Client: The target is interferon a3 from Pseudocrenilabrinae: MVTWTGLLFVLCGALTSALCCDWLTHYKQPSKEARDLLTLMGDQLTEQHPSGHPVRFPKHLYKQMRNSEVESKLVFIRDSLQLIFCLYRHDNLSAAPWGADKTEGFLTVIHRQITELSACVSTNSPANSRLRSYYRTLANSTLSCSGCSTASWQLLRKETKLRLDQLELLVASIRVPASASRRRSAATQQQQQQQRDTDTISEDCF

The starting antibody Fv, numbered sequentially along each chain, is: VH: QVQLQQSRAELARPGASVKMSCKASGYTQPFYLDQWVKQRPGQALEWIGYILAYFDYTKNNQKFKDKATLTADKSSSTAYMQLSSLTSDDSAVYYCAREVGYNTYWGQGTTLTVSS VL: DIVLTQSPAILSVTPGDSVSLSCRASQSVGNNLHWYQQRSHESPRLLITYANRSASGIPSRFSGNGSGTDFTLNINSVETEDFGMYFCQQDRRFPATFGGGTKLEIK

A model of the two together, with the target as the first chain:
């Protein structure tokens, strides 16, 4: 006799959706691992202000996302993680004082989350232009300098931590009781199978 | 289900180069990690490196930095590994594996024999 | 590089026995420790990821535990298909490394 849980499990095996998002069930471990690596990359991150507001995060966009549908939130999280990946793969990260092993560990943890989230969403459109502009400005302010200073590395780590913290809060806003989450997005799962992957995102990191 | 098909066994002379392929099917999303592993008879697996095709990003084990070059063709979902300046120590089975989230799928292996 | 030391090197058992395989890391890998099975003439197969998470399609008789430097793979009630090599792998620090393996063989 097929139980309700058994029926949903069979559907998840054939389709992808926000209802069947394994990342939502397991995200705390890789999220903590990424933040732990940021901690290992240098001195304790403080509450000190950035030097005269060199990088402004688009807070209005984030507020819009907190009020959006689950799939839009998941897309925003995936896009943010993709942009963080682009930030930390930057050629000048080879000069980072914490060493390549921590950078590569961080990139691996971030990429794994991107692959899990991609199974949960149907959209492969480019990230929001304000979000991309923020990460471009962050890269230019911290990674394009001829002498990446201790302050530049601290700014990079602090902004990254703030963004990862925001993503975790956004995930908390989409977690629902198990019974409710099992019934969501059956129609979305079928539509996701028809969407073709594109390479538009890879060429436009920033 | 993701399936990986590796290229056929190779026979090469010392000093030559070979290029192996690993073609995936059953996965259509652009985000995956393809890794390469060496196994000589009776020995442990050795990690060579990985490529993230979407990001055009590679990481090699320092031991193989001058030996192995990893590339990919996203449109065909195919990863490649080129081994250069071959010696008898390069004789082994080479596996590719694709990581998607927490799952890892392995190819059947490609046997390389380097002899005069 | 992080060295993974597996013990025992060979484990001879009768089907139905329960066994534990050990993997010890030369420095902490957190829970970035993965277990693979390789049967004779086959490719490796992922059994356990992140120390204790079962890979897709793996029988419940396989389980893992541990963190930091000491890890264990448990096989409850060994079946005839379970004989072969077992490797641990860490990917907390690059390069990723594998243990030397434990051969599980029929007594």
């Amino acid at each position: 006799m097929v139980t309700w849980t058994g029926l949903l499990f069979v559907l998840c095996g054939a389709l992808t959706s926000a209802l069947c998002c394994d990342w939502l069930t397991h995200y705390k471990q890789p999220s903590k691992e990424a933040r732990d690596l940021l901690t290992l990359m240098g001195d304790q991150l403080t509450e000190q202000h950035p030097s005269g507001h060199p990088v402004r995060f688009p807070k209005h966009l984030y507020k819009q996302m907190r009020n959006s549908e689950v799939e839009s939130k998941l897309v925003f999280i995936r896009d943010s993680l993709q942009l963080i990946f682009c930030l930390y793969r930057h050629d000048n990260l080879s000069a980072a004082p914490w060493g390549a092993d921590k950078t590569e560990g961080f990139l691996t943890v971030i990429h794994r989350q991107i692959t899990e989230l991609s199974a949960c969403v149907s959209t492969n459109s480019p990230a929001n232009s304000r979000l991309r502009s923020y990460y471009r400005t962050l890269a230019n302010s911290t990674l394009s300098c001829s002498g990446c200073s201790t302050a530049s590395w601290q700014l990079l780590r602090k902004e990254t931590k703030l963004r990862l913290d925001q993503l975790e809060l956004l995930v908390a806003s989409i977690r629902v009781p198990a019974s409710a989450s099992r019934r969501r997005s059956a129609a979305t799962q079928q539509q996701q199978q028809q969407q073709r992957d594109t390479d538009t995102i890879s060429e436009d990191c920033f | 289900q993701v399936q990986l098909q590796q290229s056929r066994a190779e026979l090469a002379r010392p000093g030559a180069s070979v290029k192996m392929s690993c073609k995936a099917s059953g996965y259509t999303q652009p985000f995956y990690l393809d890794q390469w592993v060496k196994q000589r008879p009776g020995q442990a697996l050795e990690w060579i490196g990985y490529i993230l095709a979407y990001f055009d990003y590679t990481k090699n084990n320092q031991k193989f930095k001058d030996k192995a070059t990893l590339t990919a063709d996203k449109s065909s979902s195919t990863a490649y590994m080129q081994l250069s300046s071959l010696t008898s120590d390069d004789s082994a089975v080479y596996y590719c594996a694709r990581e998607v989230g927490y799952n890892t799928y392995w190819g059947q292996g490609t046997t390389l024999t380097v002899s005069s | 590089d992080i060295v993974l030391t597996q013990s025992p090197a060979i484990l001879s058992v009768t089907p139905g026995d329960s066994v534990s395989l050990s993997c010890r890391a030369s420095q902490s890998v957190g829970n970035n420790l993965h277990w693979y099975q390789q049967r004779s003439h086959e490719s490796p197969r992922l059994l356990i990821t992140y120390a204790n998470r079962s890979a897709s399609g793996i029988p419940s008789r396989f389980s893992g535990n541990g963190s930091g430097t000491d890890f264990t793979l448990n096989i409850n009630s060994v079946e005839t298909e379970d004989f072969g090599m077992y490797f641990c792998q860490q990917d907390r620090r690059f390069p990723a490394t594998f243990g030397g393996g434990t051969k599980l063989e029929i007594k």

Consultant: All the structures here, and every verdict on whether binding rises, falls or holds, are computed rather than measured.

Client: What happens with heavy-chain F31Y and light-chain N32Y?

Consultant: Predicted binding is stronger, and this becomes the working design. Heavy-chain Y31 still lies against target I114 and T115, and trades S118 for R78 and Q82, polar neighbours that may suit its hydroxyl. Light-chain Y32 keeps the hydrogen bond to target E33 and adds packing against it. Either tyrosine, or both, could be responsible.

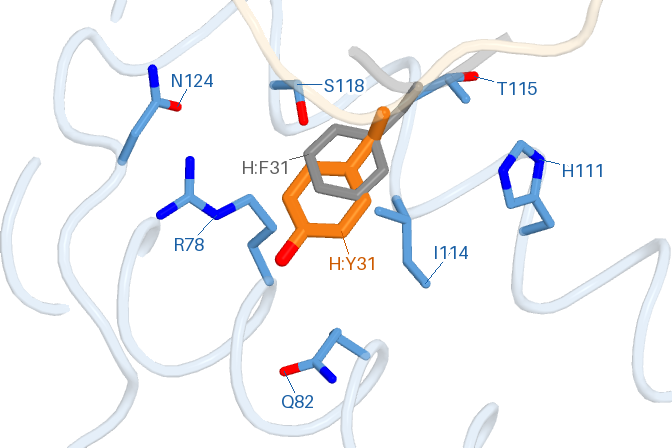
Heavy-chain F31Y near target R78, Q82, I114 and T115, with the old side chain gray, the new one orange and target residues blue. Dashes in these pictures mark polar contacts in a single prediction; the discussion ignores those that don't recur across predictions.

Client: How about heavy-chain Q29N and L52I with light-chain F94T?

Consultant: Computed binding goes down sharply, and no reliable complex emerges. In the working design, heavy-chain Q29 contacts target S118 and V121, heavy-chain L52 rests on F85 and H111, and light-chain F94 covers T108. Reshaping the leucine or removing the aromatic ring could spoil that fit, but the three effects cannot be separated.

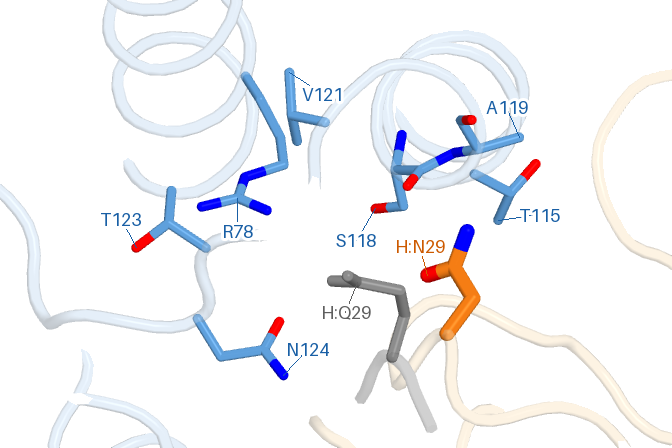
Heavy-chain Q29N, laid onto the earlier design's pose, near target S118 and V121.

Client: What do heavy-chain G101R and light-chain Y32M do?

Consultant: They are predicted to weaken binding greatly. Heavy-chain G101, in CDR-H3, normally hydrogen-bonds through its backbone to target T115, and arginine may be hard to fit there. Methionine also lacks the hydroxyl that light-chain Y32 can offer target E33. Both explanations are tentative, since the variant cannot be placed with confidence.

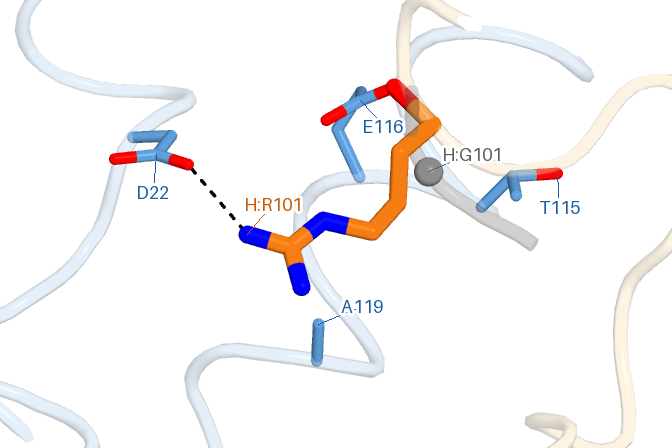
Heavy-chain G101R with target D22, T115, E116 and A119.

Client: And heavy-chain G101R together with heavy-chain Y102I?

Consultant: Predicted binding is much weaker. The arginine forms a salt bridge with target D22 and touches T115 and A119, but the backbone hydrogen bond is gone. Isoleucine only grazes target E116, whereas tyrosine hydrogen-bonds to it and also reaches H26. A new salt bridge apparently cannot make up for what the loop gives up.

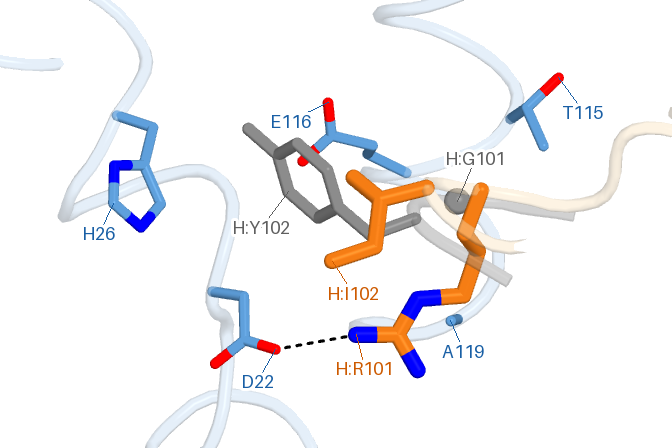
Heavy-chain G101R and Y102I with target D22, H26, T115 and E116.

Client: What about heavy-chain G101W with light-chain R53D?

Consultant: The modelled interface deteriorates severely, leaving no trustworthy arrangement. Tryptophan may crowd the spot where glycine approaches target T115. Light-chain R53, in CDR-L2, pairs with target D22 and hydrogen-bonds to H26, so aspartate could turn an attraction into repulsion.

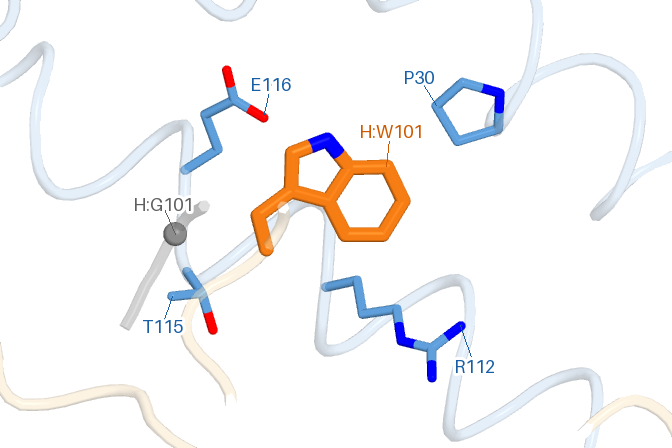
Heavy-chain G101W with target P30, R112, T115 and E116.

Client: How do heavy-chain Y31V and Y32E fare?

Consultant: Computed binding is about the same, so the working design stays. In CDR-H1, valine keeps target I114 and makes a backbone hydrogen bond to H111, perhaps offsetting lost contacts with R78, Q82 and T115. Heavy-chain Y32 only brushes the target, so little seems lost when glutamate makes no lasting contact.

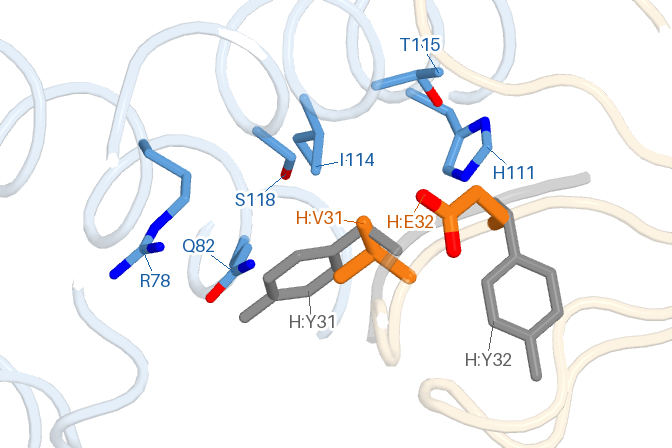
Heavy-chain Y31V and Y32E with target Q82, H111, I114 and T115.

Client: What comes of heavy-chain Q29G, Y31F and Y57R?

Consultant: This design is predicted to weaken binding substantially. Glycine gives up the contacts with target S118 and V121, and phenylalanine no longer reaches R78 or T115. In CDR-H2, arginine gains a salt bridge to target E104 and keeps L107 but leaves F85, while heavy-chain Y54 and F55 also lose some packing. Erosion of this aromatic patch is a plausible cause, though no substitution is isolated.

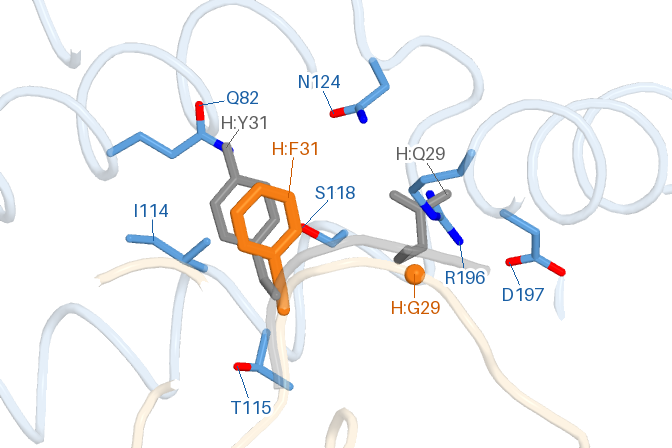
Heavy-chain Y31F and Q29G with target Q82, I114, T115 and S118.

Client: Suppose heavy-chain Q29N is paired with light-chain G30S?

Consultant: Computed binding goes up, and both substitutions enter the working design. The shorter asparagine only skims target T115, S118 and A119, while serine gives CDR-L1 a hydrogen bond to target Q29. Further hydrogen bonds appear from the heavy-chain Y31 backbone to target T115 and from light-chain Y50 to target E116, so the benefit may be partly indirect. It also suggests Q29N alone does not account for the earlier loss alongside L52I and F94T.

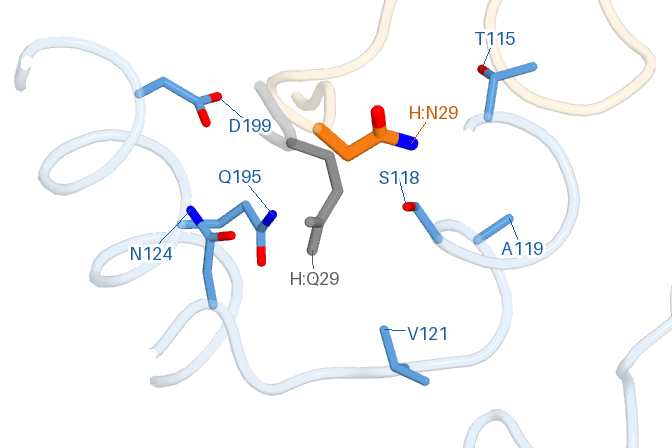
Heavy-chain Q29N with target T115, S118, A119 and V121.

Client: What about heavy-chain N103L and light-chain A96W?

Consultant: Predicted binding is essentially unchanged, and neither is kept. Heavy-chain position 103 has no stable contact either way. The CDR-L3 tryptophan settles against target R112, which also gains a salt bridge from heavy-chain E99. However, light-chain Y32 loses R112 and heavy-chain Y102 loses target E116, so gains and losses may cancel.

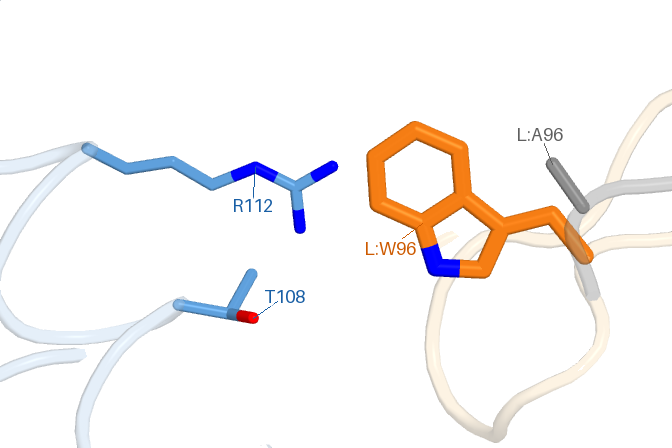
Light-chain A96W with target T108 and R112.

Client: And heavy-chain L33V and Y54F with light-chain Y32Q?

Consultant: Computed binding falls a long way, and the antibody sits differently on the target. Heavy-chain residue 54 moves from target Q82 to E33, while light-chain residue 32 leaves E33 and R112 for glancing contacts around T115. Because the whole binder shifts, these contacts say little about which substitution is responsible.

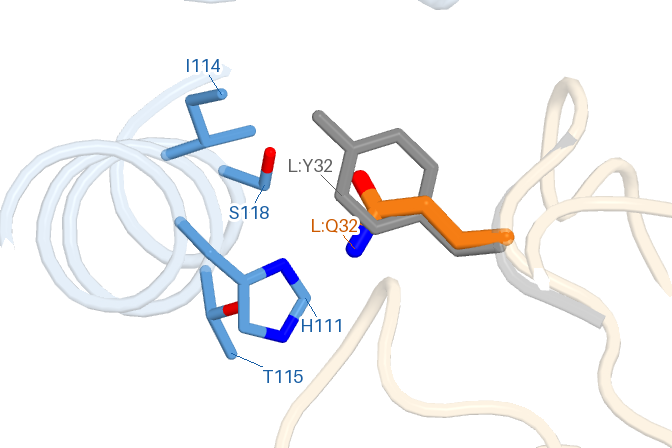
Light-chain Y32Q, with the old binder laid onto the new pose, near target I114, T115 and S118.

Client: What is the effect of heavy-chain G101Q with light-chain R53T?

Consultant: Predicted binding is weaker. Glutamine reaches target A119, but threonine loses the arginine's contact with target H26. Light-chain Y32 also comes off target R112, and light-chain Y50 loses its hydrogen bond to E116. A side chain at heavy-chain 101 may disturb its neighbours, though the missing arginine could matter as much.

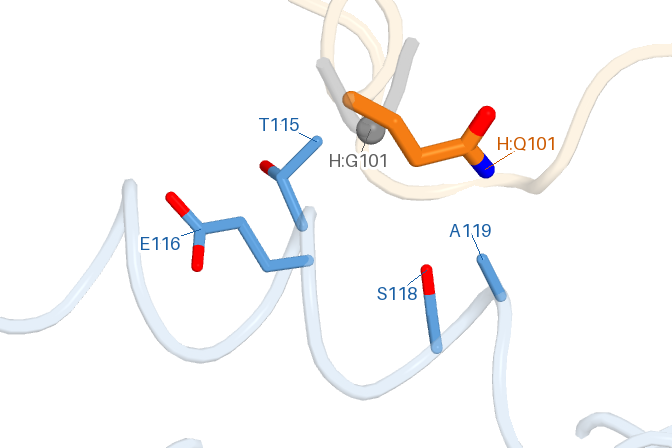
Heavy-chain G101Q with target T115, E116, S118 and A119.

Client: How about heavy-chain P30I, A53P and E99G?

Consultant: The modelled interface improves, and the working design takes all three. Isoleucine rests against target N124, which proline hardly reaches. Heavy-chain position 53 still has no lasting contact, and 99 only grazes target T115 before and after. The contacts explain little here; relocating a proline and adding a glycine may change the shapes the loops prefer.

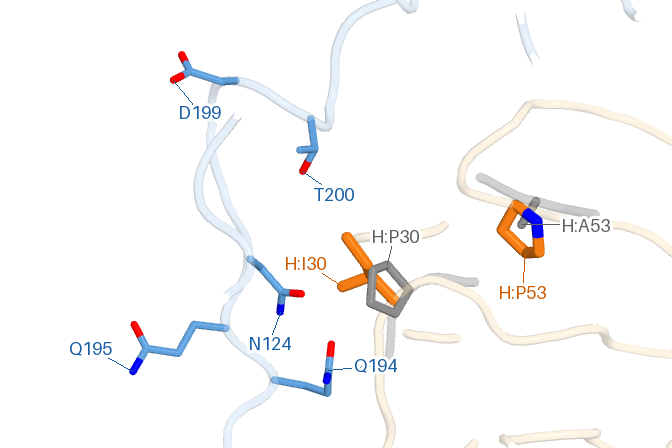
Heavy-chain P30I and A53P with target N124, Q194 and T200.

Client: What do heavy-chain L33T and light-chain S56I give?

Consultant: Computed binding holds roughly level, and the working design is retained. Threonine, like leucine, merely brushes target H111, and light-chain position 56 does not engage the target with either residue. There seems to be little at stake at these positions.

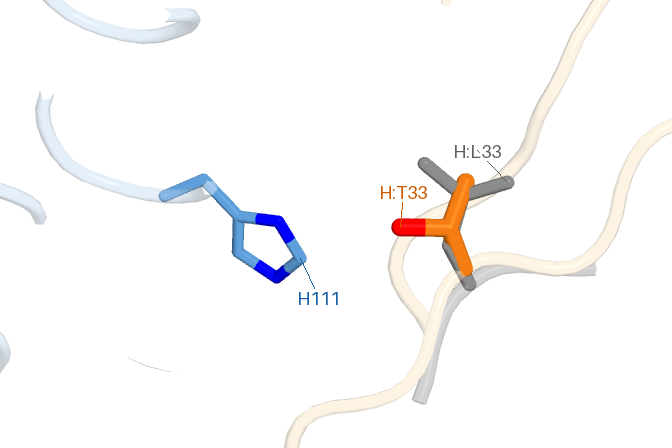
Heavy-chain L33T beside target H111.

Client: And heavy-chain N29D and Y32S with light-chain S56D?

Consultant: They are predicted to leave binding much as it is, and are not carried forward. Heavy-chain D29 hydrogen-bonds to target S118 where asparagine simply lies against it, and the other two make no persistent contact. That bond may balance the loss of backbone hydrogen bonds from heavy-chain Y31 and G101 to target T115.

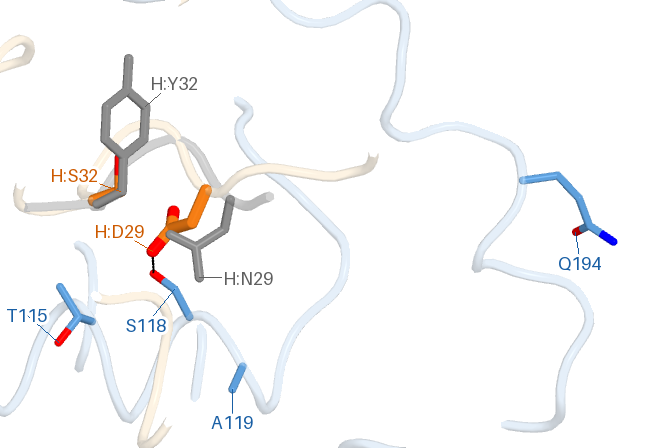
Heavy-chain N29D and Y32S with target T115, S118 and A119.

Client: What happens with heavy-chain F55S and light-chain F94I?

Consultant: Predicted binding is far weaker, and the antibody adopts another orientation. Heavy-chain F55 nestles among target Q82, F85, C86, H111 and I114, with its backbone bonded to R89, while light-chain F94 covers target T108. Neither replacement holds a contact. Small, polar serine probably cannot fill the ring's place, although the light-chain substitution may contribute too.

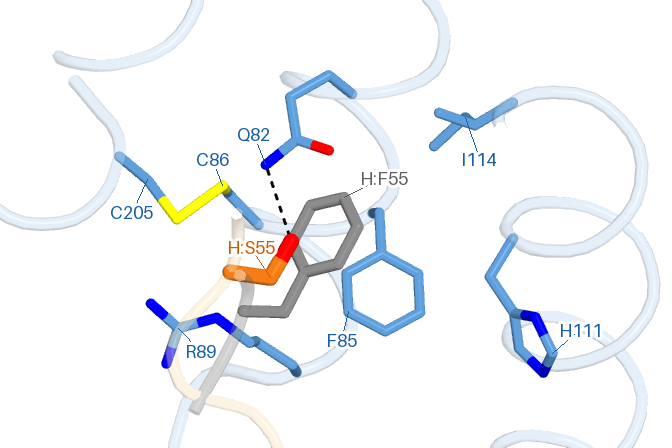
Heavy-chain F55S with target Q82, F85, C86, R89, H111 and I114.

Client: What about heavy-chain Y102T with light-chain Y32D?

Consultant: Computed binding barely moves, so the working design stands. Threonine still touches target E116 but loses the hydrogen bond and the contact with D22. Aspartate gives up target E33 and forms a salt bridge with R112, while light-chain R53 gains one with target E116. These charge pairs appear to compensate for the two rings.

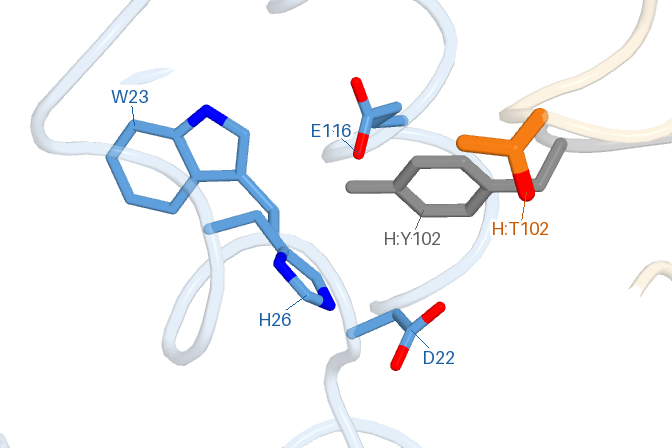
Heavy-chain Y102T with target D22, W23, H26 and E116.

Client: Which design comes out best overall?

Consultant: The one carrying heavy-chain Q29N, P30I, F31Y, A53P and E99G with light-chain G30S and N32Y. Its predicted binding is much stronger than the starting design's, and its interface is modelled with confidence.

Its sequence is: VH: QVQLQQSRAELARPGASVKMSCKASGYTNIYYLDQWVKQRPGQALEWIGYILPYFDYTKNNQKFKDKATLTADKSSSTAYMQLSSLTSDDSAVYYCARGVGYNTYWGQGTTLTVSS VL: DIVLTQSPAILSVTPGDSVSLSCRASQSVSNYLHWYQQRSHESPRLLITYANRSASGIPSRFSGNGSGTDFTLNINSVETEDFGMYFCQQDRRFPATFGGGTKLEIK

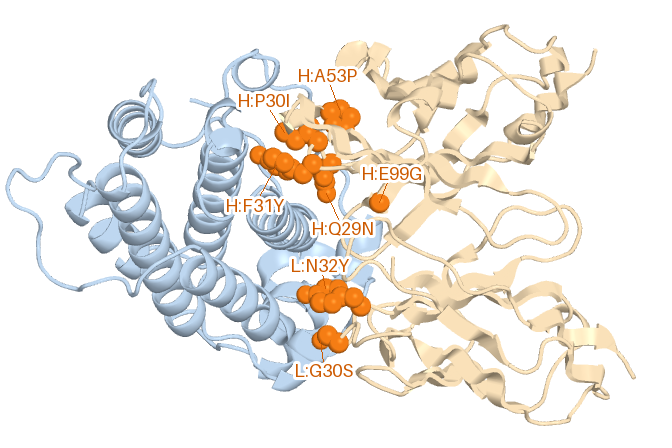
The whole final complex, target pale blue and binder pale orange, with side chains that differ from the start as orange spheres.

Client: So what does this target want from a binder?

Consultant: The predictions favor large hydrophobic and aromatic side chains in CDR-H2: heavy-chain L52, Y54, F55 and Y57 cover the helical surface around target Q82, F85, L107 and H111. Beside them, heavy-chain Y31 meets target I114 and T115, though a design with valine there does about as well, and light-chain F94 covers target T108.

Around target H26, E33, R112 and E116, they favor hydrogen bonds and complementary charges. Light-chain R53 meets H26, light-chain R92 pairs with E33, and light-chain D91 pairs with R112. Tyrosines suit light-chain 32 and heavy-chain 102, although aspartate and threonine, respectively, are tolerated together.

They argue against stripping rings from heavy-chain 55 and 57 or light-chain 94, and against replacing heavy-chain G101 or light-chain R53. Every such design has weaker predicted binding, but each carries other substitutions too, so the individual cautions are inferences. Heavy-chain 32 and 103 and light-chain 56, which hardly engage the target, look the freest to vary.